Client: My target is VP5 from Microviridae: MTLKFYSFHDAITNGYSSPFLQQNRAQAIRTAKWKANESKLQEIEDISLVELGDFNTETGEMFGAKPNQLCKLVDLKETYNAKS

The starting binder is this nanobody: ELQLVESGGGLVQAGGSLTVSCAASGFTLGDFLMGWSRQAPGKERELVAGITSLGSIIYADTVKGRFTISRDNAKNTLYLQMNSLKPEDTAMYYCARWEYDVKRYKAKTYWGQGTQVTVSG

The predicted pose of the binder on its target:
């Protein structure tokens, strides 16, 4: 079985967070949406979710590729729900 | 200098328990995707367990429910508690650190020297 690994990219610092693993892009976006909704807008203005490669869960081998930006976290934050 | 040093392996009876440890130096273990892989003679290396910097954990199906990965960030040490051991668990157990090299667009994996676990019976 192969998972994908993802990171949060900060465009200001050109920094990448420690990779995390998800089965697919949809689940990675769900993770990013949770992070966006837990964060203040100022904290995520320049943060993107990026796909970095594959992780083989049978062998433990990790295969990196050129970063593929999937979305910006500001675009995942719920805009109509300003309440708790 | 980066080092991963496994210890705690040995001979154990089937049904028994054993904890292996990985002492990390030259980096902060809690900042990385860390884990355990194992390799038996004549077989491919297989993932046993992984833990992310945020504490998310994965296990191989063959060890789920029997093995527990954990870390002690104050001691910079990774652990694998192995319970209900079977002869099929016999292998060299390697500590691993996975990272992404953003400059080269490539993954890097660092392995320790391994610690032998042998399950008899």
């Amino acid at each position: 079985m192969t998972l994908k690994f993802y990171s949060f990219h900060d465009a200001i610092t050109n920094g990448y967070s420690s990779p995390f693993l998800q089965q697919n892009r949809a689940q990675a976006i769900r993770t990013a949406k949770w992070k966006a909704n837990e964060s203040k807008l100022q904290e995520i203005e320049d943060i993107s979710l990026v796909e970095l490669g594959d992780f083989n869960t049978e062998t433990g081998e990790m295969f990196g590729a050129k970063p593929n930006q999937l979305c910006k976290l500001v675009d995942l934050k719920e805009t109509y729900n300003a309440k708790s | 200098e980066l080092q991963l040093v496994e210890s705690g392996g040995g001979l154990v009876q089937a049904g028994g328990s054993l904890t292996v440890s990985c002492a990390a130096s030259g980096f902060t273990l809690g900042d990385f995707l860390m884990g355990w892989s194992r390799q038996a003679p004549g077989k491919e290396r297989e993932l046993v367990a992984g833990i992310t910097s945020l504490g998310s954990i994965i296990y191989a199906d063959t060890v789920k429910g029997r093995f527990t990965i954990s870390r002690d960030n104050a001691k910079n040490t990774l652990y694998l508690q192995m319970n209900s051991l079977k002869p099929e668990d016999t292998a060299m157990y390697y500590c691993a650190r996975w990272e992404y090299d953003v400059k080269r667009y490539k993954a890097k994996t660092y392995w320790g020297q391994g610690t032998q676990v042998t399950v008899s019976g």

Where does it sit?

Consultant: On a largely hydrophobic surface of strands and loops. Numbering is sequential along each chain, with no antibody scheme. From CDR3, Trp98, Tyr100, Val102, Tyr105 and Ala107 cover a patch that includes the target's Phe5, Tyr16, Met62 and Pro67. In CDR1, Asp31 makes a backbone hydrogen bond to target Ser18, and Leu33 rests on target Leu21. Framework Leu47 lies against the target's Phe55, Thr57 and Gly60. These structures and all the outcomes are predictions, with no experimental measurements behind them.

Client: What does L33S do in CDR1?

Consultant: It ranks far worse. Binder Leu33 leans on target Leu21, whereas the serine mutant cannot be placed reliably. A small polar side chain probably leaves that hydrophobic spot uncovered.

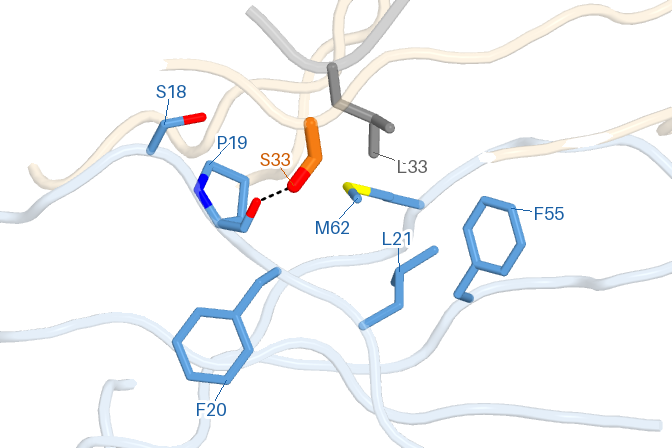
L33S near target Pro19, Leu21 and Met62, with the old side chain gray, the new one orange and target residues blue. The close-ups each come from a single predicted structure, whose polar contacts are dashed; only those that persist from model to model count as bonds in the text.

Client: And L33N/Y100H, spanning CDR1 and CDR3?

Consultant: The modelled interface deteriorates sharply, leaving no dependable pose. In the parent sequence, Tyr100 contacts target Phe5, Leu52, Gly64 and Pro67 and hydrogen-bonds to the Ala65 backbone. Histidine has less reach, and asparagine puts a polar amide where leucine meets target Leu21. Either edit could be responsible.

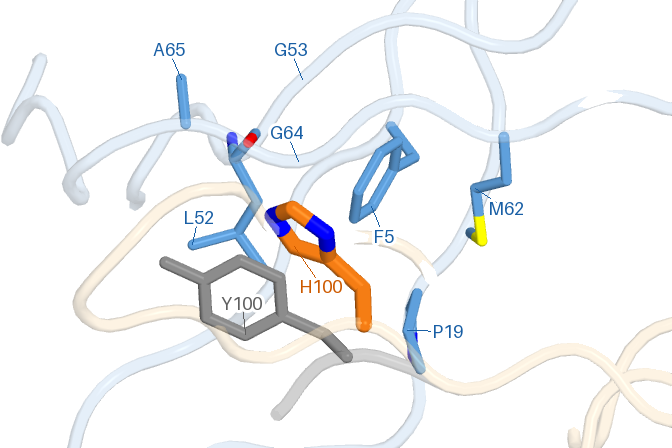
Y100H overlaid on the parent's pose, beside target Phe5, Leu52 and Ala65.

Client: How does S53L fare in CDR2?

Consultant: It ranks worse. Binder Ser53 only grazes target Ser18, while leucine settles against both Ser18 and Phe20. The added contact does not explain the decline, though bulk may be awkward beside this target loop.

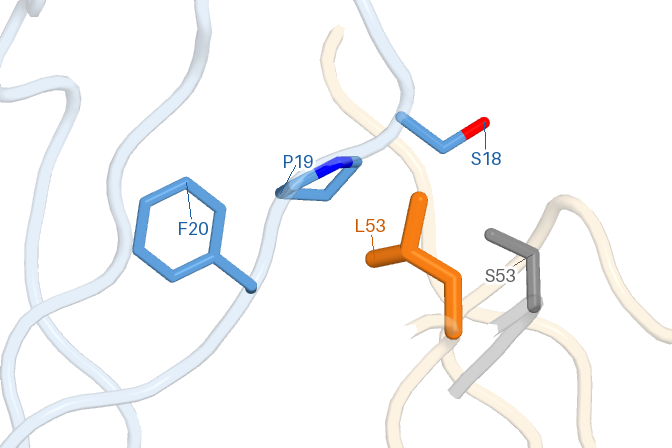
S53L beside target Ser18, Pro19 and Phe20.

Client: What about L33V?

Consultant: Predicted affinity decreases steeply, and the mutant has no trustworthy placement. Valine is hydrophobic but shorter, and may not reach target Leu21 as leucine does. Together with serine, it suggests that this position needs sufficient nonpolar length.

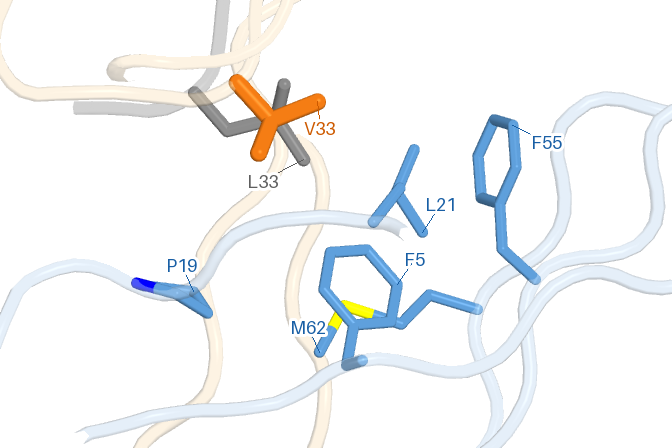
L33V with target Pro19, Leu21, Phe55 and Met62.

Client: What happens with V102P in CDR3?

Consultant: The modelled interface improves, and V102P enters the parent sequence. Both valine and proline lie against target Tyr16, so the contacts offer no explanation. Proline restricts the backbone and may hold the loop in a suitable shape.

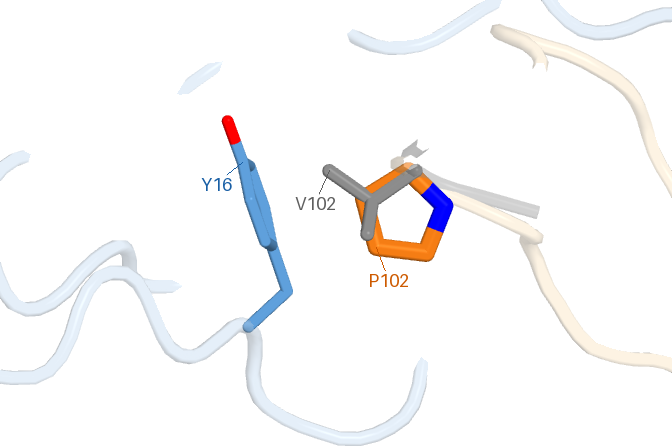
V102P next to target Tyr16.

Client: Further along CDR3, what about Y105F?

Consultant: It is predicted to destabilize the complex greatly. Binder Tyr105 lies along target Ala65, Lys66 and Pro67, with a hydrogen bond between its backbone and that of Ala65. Phenylalanine removes only the hydroxyl, yet no reliable pose emerges. A backbone bond needs no hydroxyl, so these contacts leave the size of the loss unexplained.

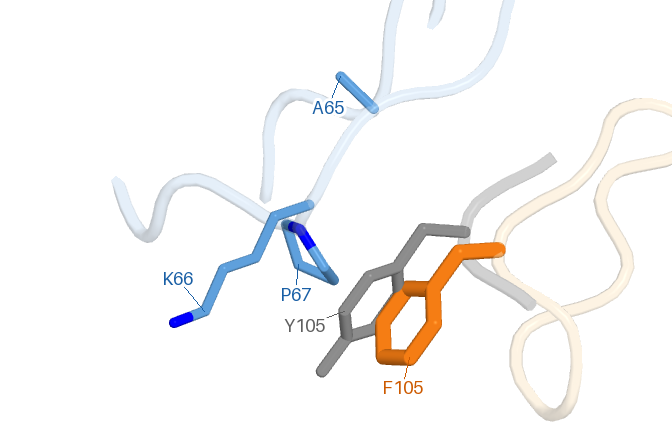
Y105F overlaid on the parent's pose, with target Ala65, Lys66 and Pro67.

Client: And Y105D?

Consultant: This mutant ranks far worse, and its position on the target is uncertain. Aspartate could in principle pair with target Lys66, but it lacks the broad ring that tyrosine lays along that loop, and its charge is costly to shield from water.

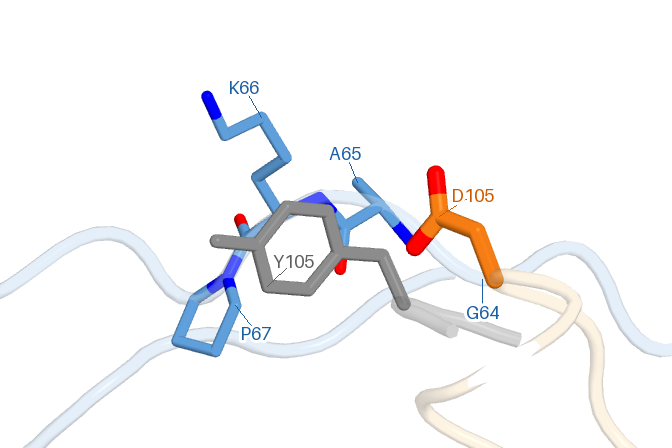
Y105D beside the target stretch from Gly64 to Pro67.

Client: What does W98I do, near the start of CDR3?

Consultant: It is expected to hurt badly. Binder Trp98 covers target Phe55, Gly60 and Met62 and hydrogen-bonds to the Gly60 backbone. The mutant yields no credible arrangement. Isoleucine has neither the wide indole surface nor its hydrogen-bond donor, and both may matter.

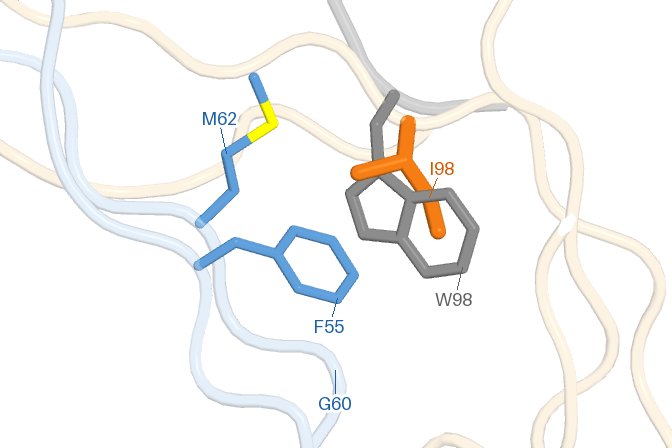
W98I overlaid on the parent's pose, with target Phe55, Gly60 and Met62.

Client: How about Y100I?

Consultant: The modelled interface deteriorates markedly. Isoleucine keeps target Leu52 and Gly64 and adds Pro19, but gives up Phe5, Pro67 and the hydrogen bond to Ala65.

Elsewhere, binder Leu33 gains target Phe5, binder Pro102 gains target Leu52, and binder Lys103 bonds to the backbone of target Asn14. Binder Asp31 and Leu54 lose their contacts with target Ser18 and Phe20, respectively. The rearrangement apparently cannot replace what tyrosine supplies.

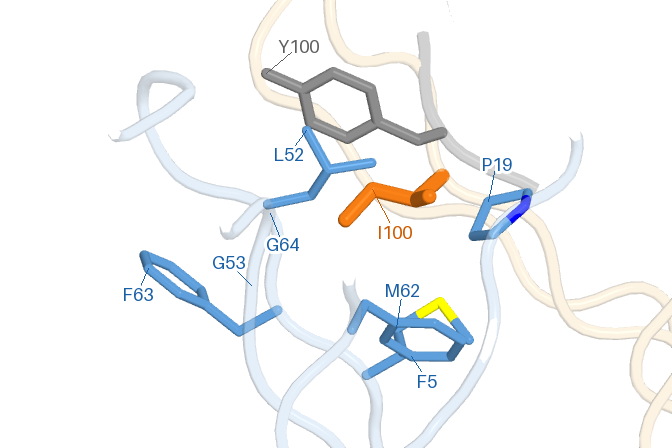
Y100I among target Phe5, Pro19, Leu52 and Gly64.

Client: What is the prediction for Y105L?

Consultant: A large decrease in predicted affinity. Tyrosine's contacts with target Ala65 through Pro67 give way to an unresolved pose. Leucine is nonpolar but not flat, so hydrophobicity alone seems insufficient here.

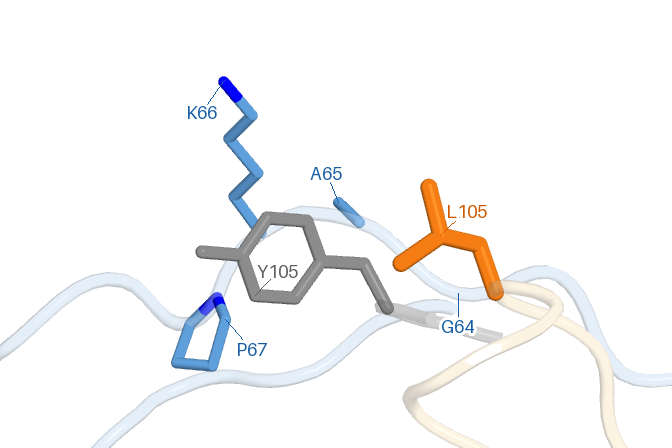
Y105L near target Gly64, Ala65, Lys66 and Pro67.

Client: And P102F?

Consultant: It ranks far worse. Phenylalanine retains proline's contact with target Tyr16 and also reaches target Leu52, while binder Ile58 picks up target Leu3. Those gains do not account for the result. My inference is that this position prefers a compact residue, especially one that restrains the loop.

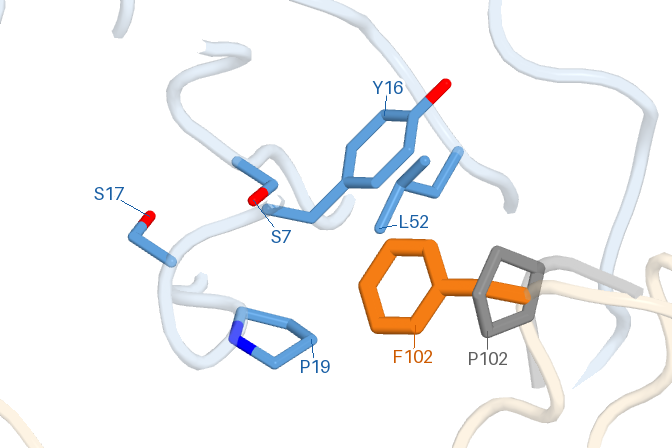
P102F with target Tyr16, Pro19 and Leu52.

Client: What comes of Y100K/Y105M?

Consultant: The pair is predicted to destabilize the complex severely, and no pose can be trusted. Both binder rings that meet target Pro67 become flexible chains, and lysine brings charge to a position facing target Phe5 and Leu52. The two effects cannot be separated.

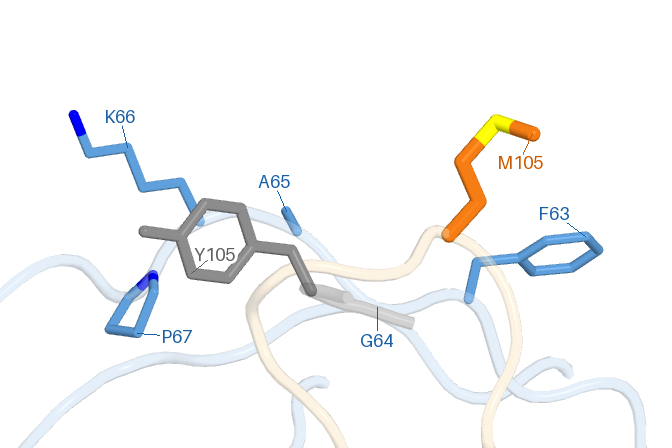
Y105M overlaid on the parent's pose, along target Phe63 to Pro67.

Client: How does Y105E compare with the parent sequence?

Consultant: It ranks far worse, with no clear binding geometry. Glutamate reaches further than aspartate, but any attraction to target Lys66 apparently fails to make up for tyrosine's fit against Ala65 through Pro67.

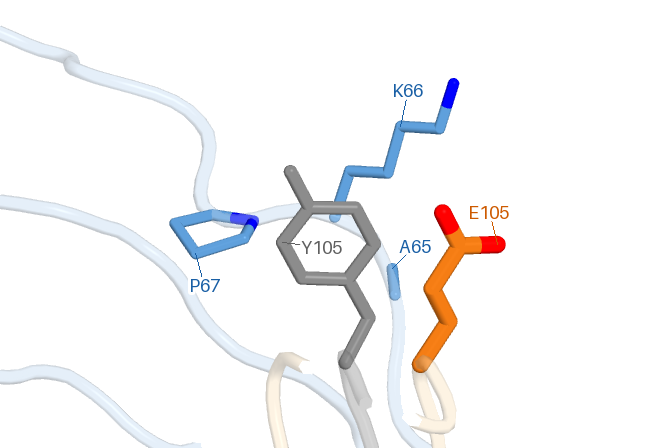
Y105E beside target Ala65, Lys66 and Pro67.

Client: What about D31A/Y100N?

Consultant: It is expected to hurt greatly, and the binder's placement becomes unreliable. Binder Asp31 bonds to target Ser18 through its backbone, which alanine could in principle still do. Asparagine seems too short to span target Phe5, Leu52 and Pro67 as Tyr100 does, but neither edit is seen alone.

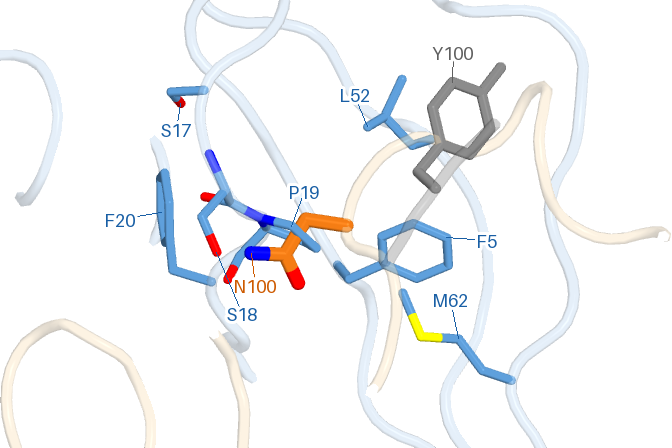
Y100N overlaid on the parent's pose, near target Phe5, Pro19 and Leu52.

Client: And F32E/A107V, in CDR1 and CDR3?

Consultant: Predicted affinity increases, and both edits join the parent sequence. Binder residue 32 only brushes target Ser18, before and after. Val107 keeps alanine's contacts with target Met62 and Phe63 and extends to Phe5, while binder Leu33 trades target Phe55 for Met62. Valine may fill spare hydrophobic space, though the gain can only be assigned to the pair.

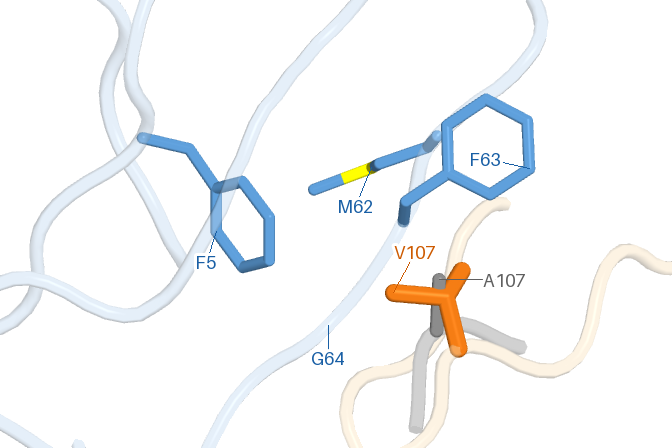
A107V among target Phe5, Met62, Phe63 and Gly64.

Client: What does P102V/Y105G do?

Consultant: The modelled interface deteriorates drastically, with no convincing pose. The binder's proline against target Tyr16 reverts to valine, and glycine removes the side chain lying on target Ala65, Lys66 and Pro67. Both edits could also loosen CDR3, and their shares are unknown.

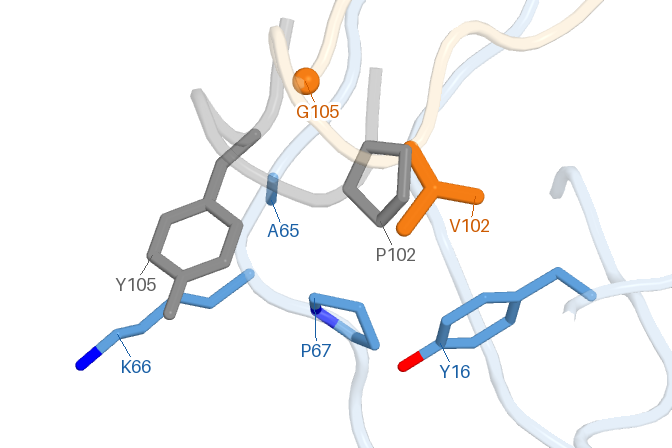
P102V/Y105G with target Tyr16, Ala65, Lys66 and Pro67.

Client: How does T52D fare in CDR2?

Consultant: It is predicted to stabilize the complex and is carried forward. Binder Thr52 only skims target Pro19, Phe20 and Leu21, whereas aspartate rests on Phe20 and hydrogen-bonds to the Leu21 backbone. A carboxylate is a good partner for an exposed backbone NH.

Binder Ser53 now sits against target Ser18 and bonds to its backbone, and binder Asp31 swaps its backbone bond to Ser18 for a side-chain one. The edit seems to organize a polar network along this target segment.

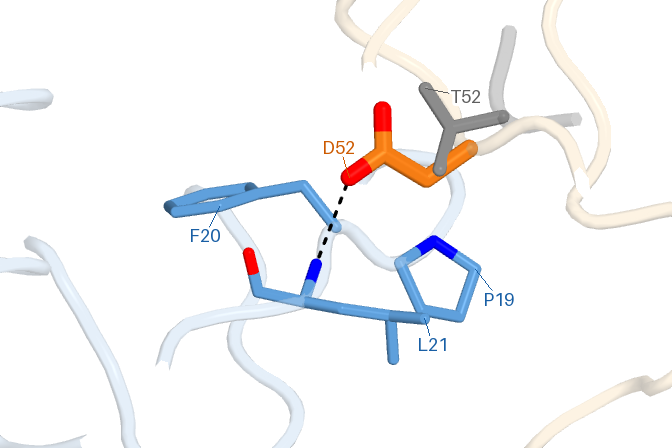
T52D beside target Pro19, Phe20 and Leu21.

Client: Next door, what about S53T?

Consultant: Predicted affinity decreases. Binder Ser53 hydrogen-bonds to the backbones of target Ser18 and Pro19, but threonine hardly reaches either. Binder Asp31 returns to its backbone bond with Ser18, and binder Ile58 loses target Thr57. The added methyl probably crowds a close approach, consistent with leucine also ranking worse here.

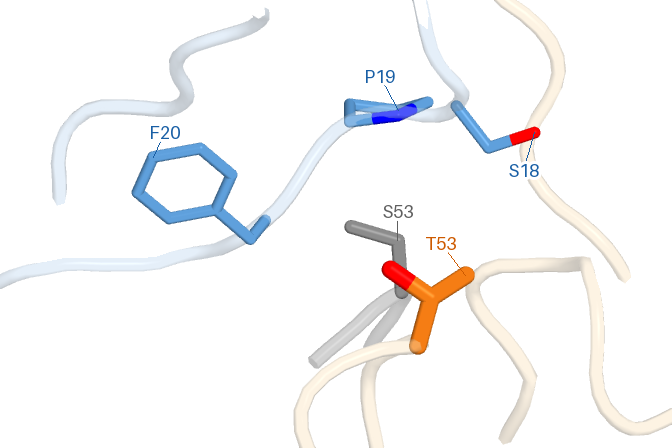
S53T near target Ser18, Pro19 and Phe20.

Client: Which design comes out best overall?

Consultant: The one carrying F32E/T52D/V102P/A107V. It ranks far better than the start, and its interface is predicted with confidence. Its sequence is: ELQLVESGGGLVQAGGSLTVSCAASGFTLGDELMGWSRQAPGKERELVAGIDSLGSIIYADTVKGRFTISRDNAKNTLYLQMNSLKPEDTAMYYCARWEYDPKRYKVKTYWGQGTQVTVSG

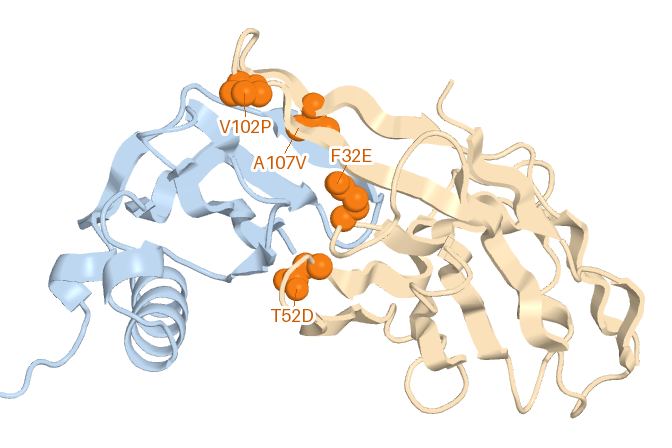
The whole final complex, with the target pale blue, the binder pale orange and side chains that differ from the start as orange spheres.

Client: So what does this target want from a binder?

Consultant: The predictions favor an aromatic core in CDR3. Binder Trp98 and Tyr100 each cover hydrophobic surface while hydrogen-bonding to the target backbone, and Tyr105 lines target Ala65 through Pro67, where even phenylalanine is no substitute. Around that core, they favor leucine at binder position 33 against target Leu21 and proline at 102 against target Tyr16. Valine at 107 fits by target Phe5, although its support comes only alongside Glu32. Binder Leu47, Leu54 and Ile58 add packing, but no mutant tests them.

Along target Ser18 to Leu21, the predictions favor short polar residues that bond to the backbone, namely the binder's Asp52 and Ser53. They disfavor replacing the three core aromatics, shortening Leu33, enlarging Ser53 or putting a bulky ring at 102, even when the larger residue touches more of the target.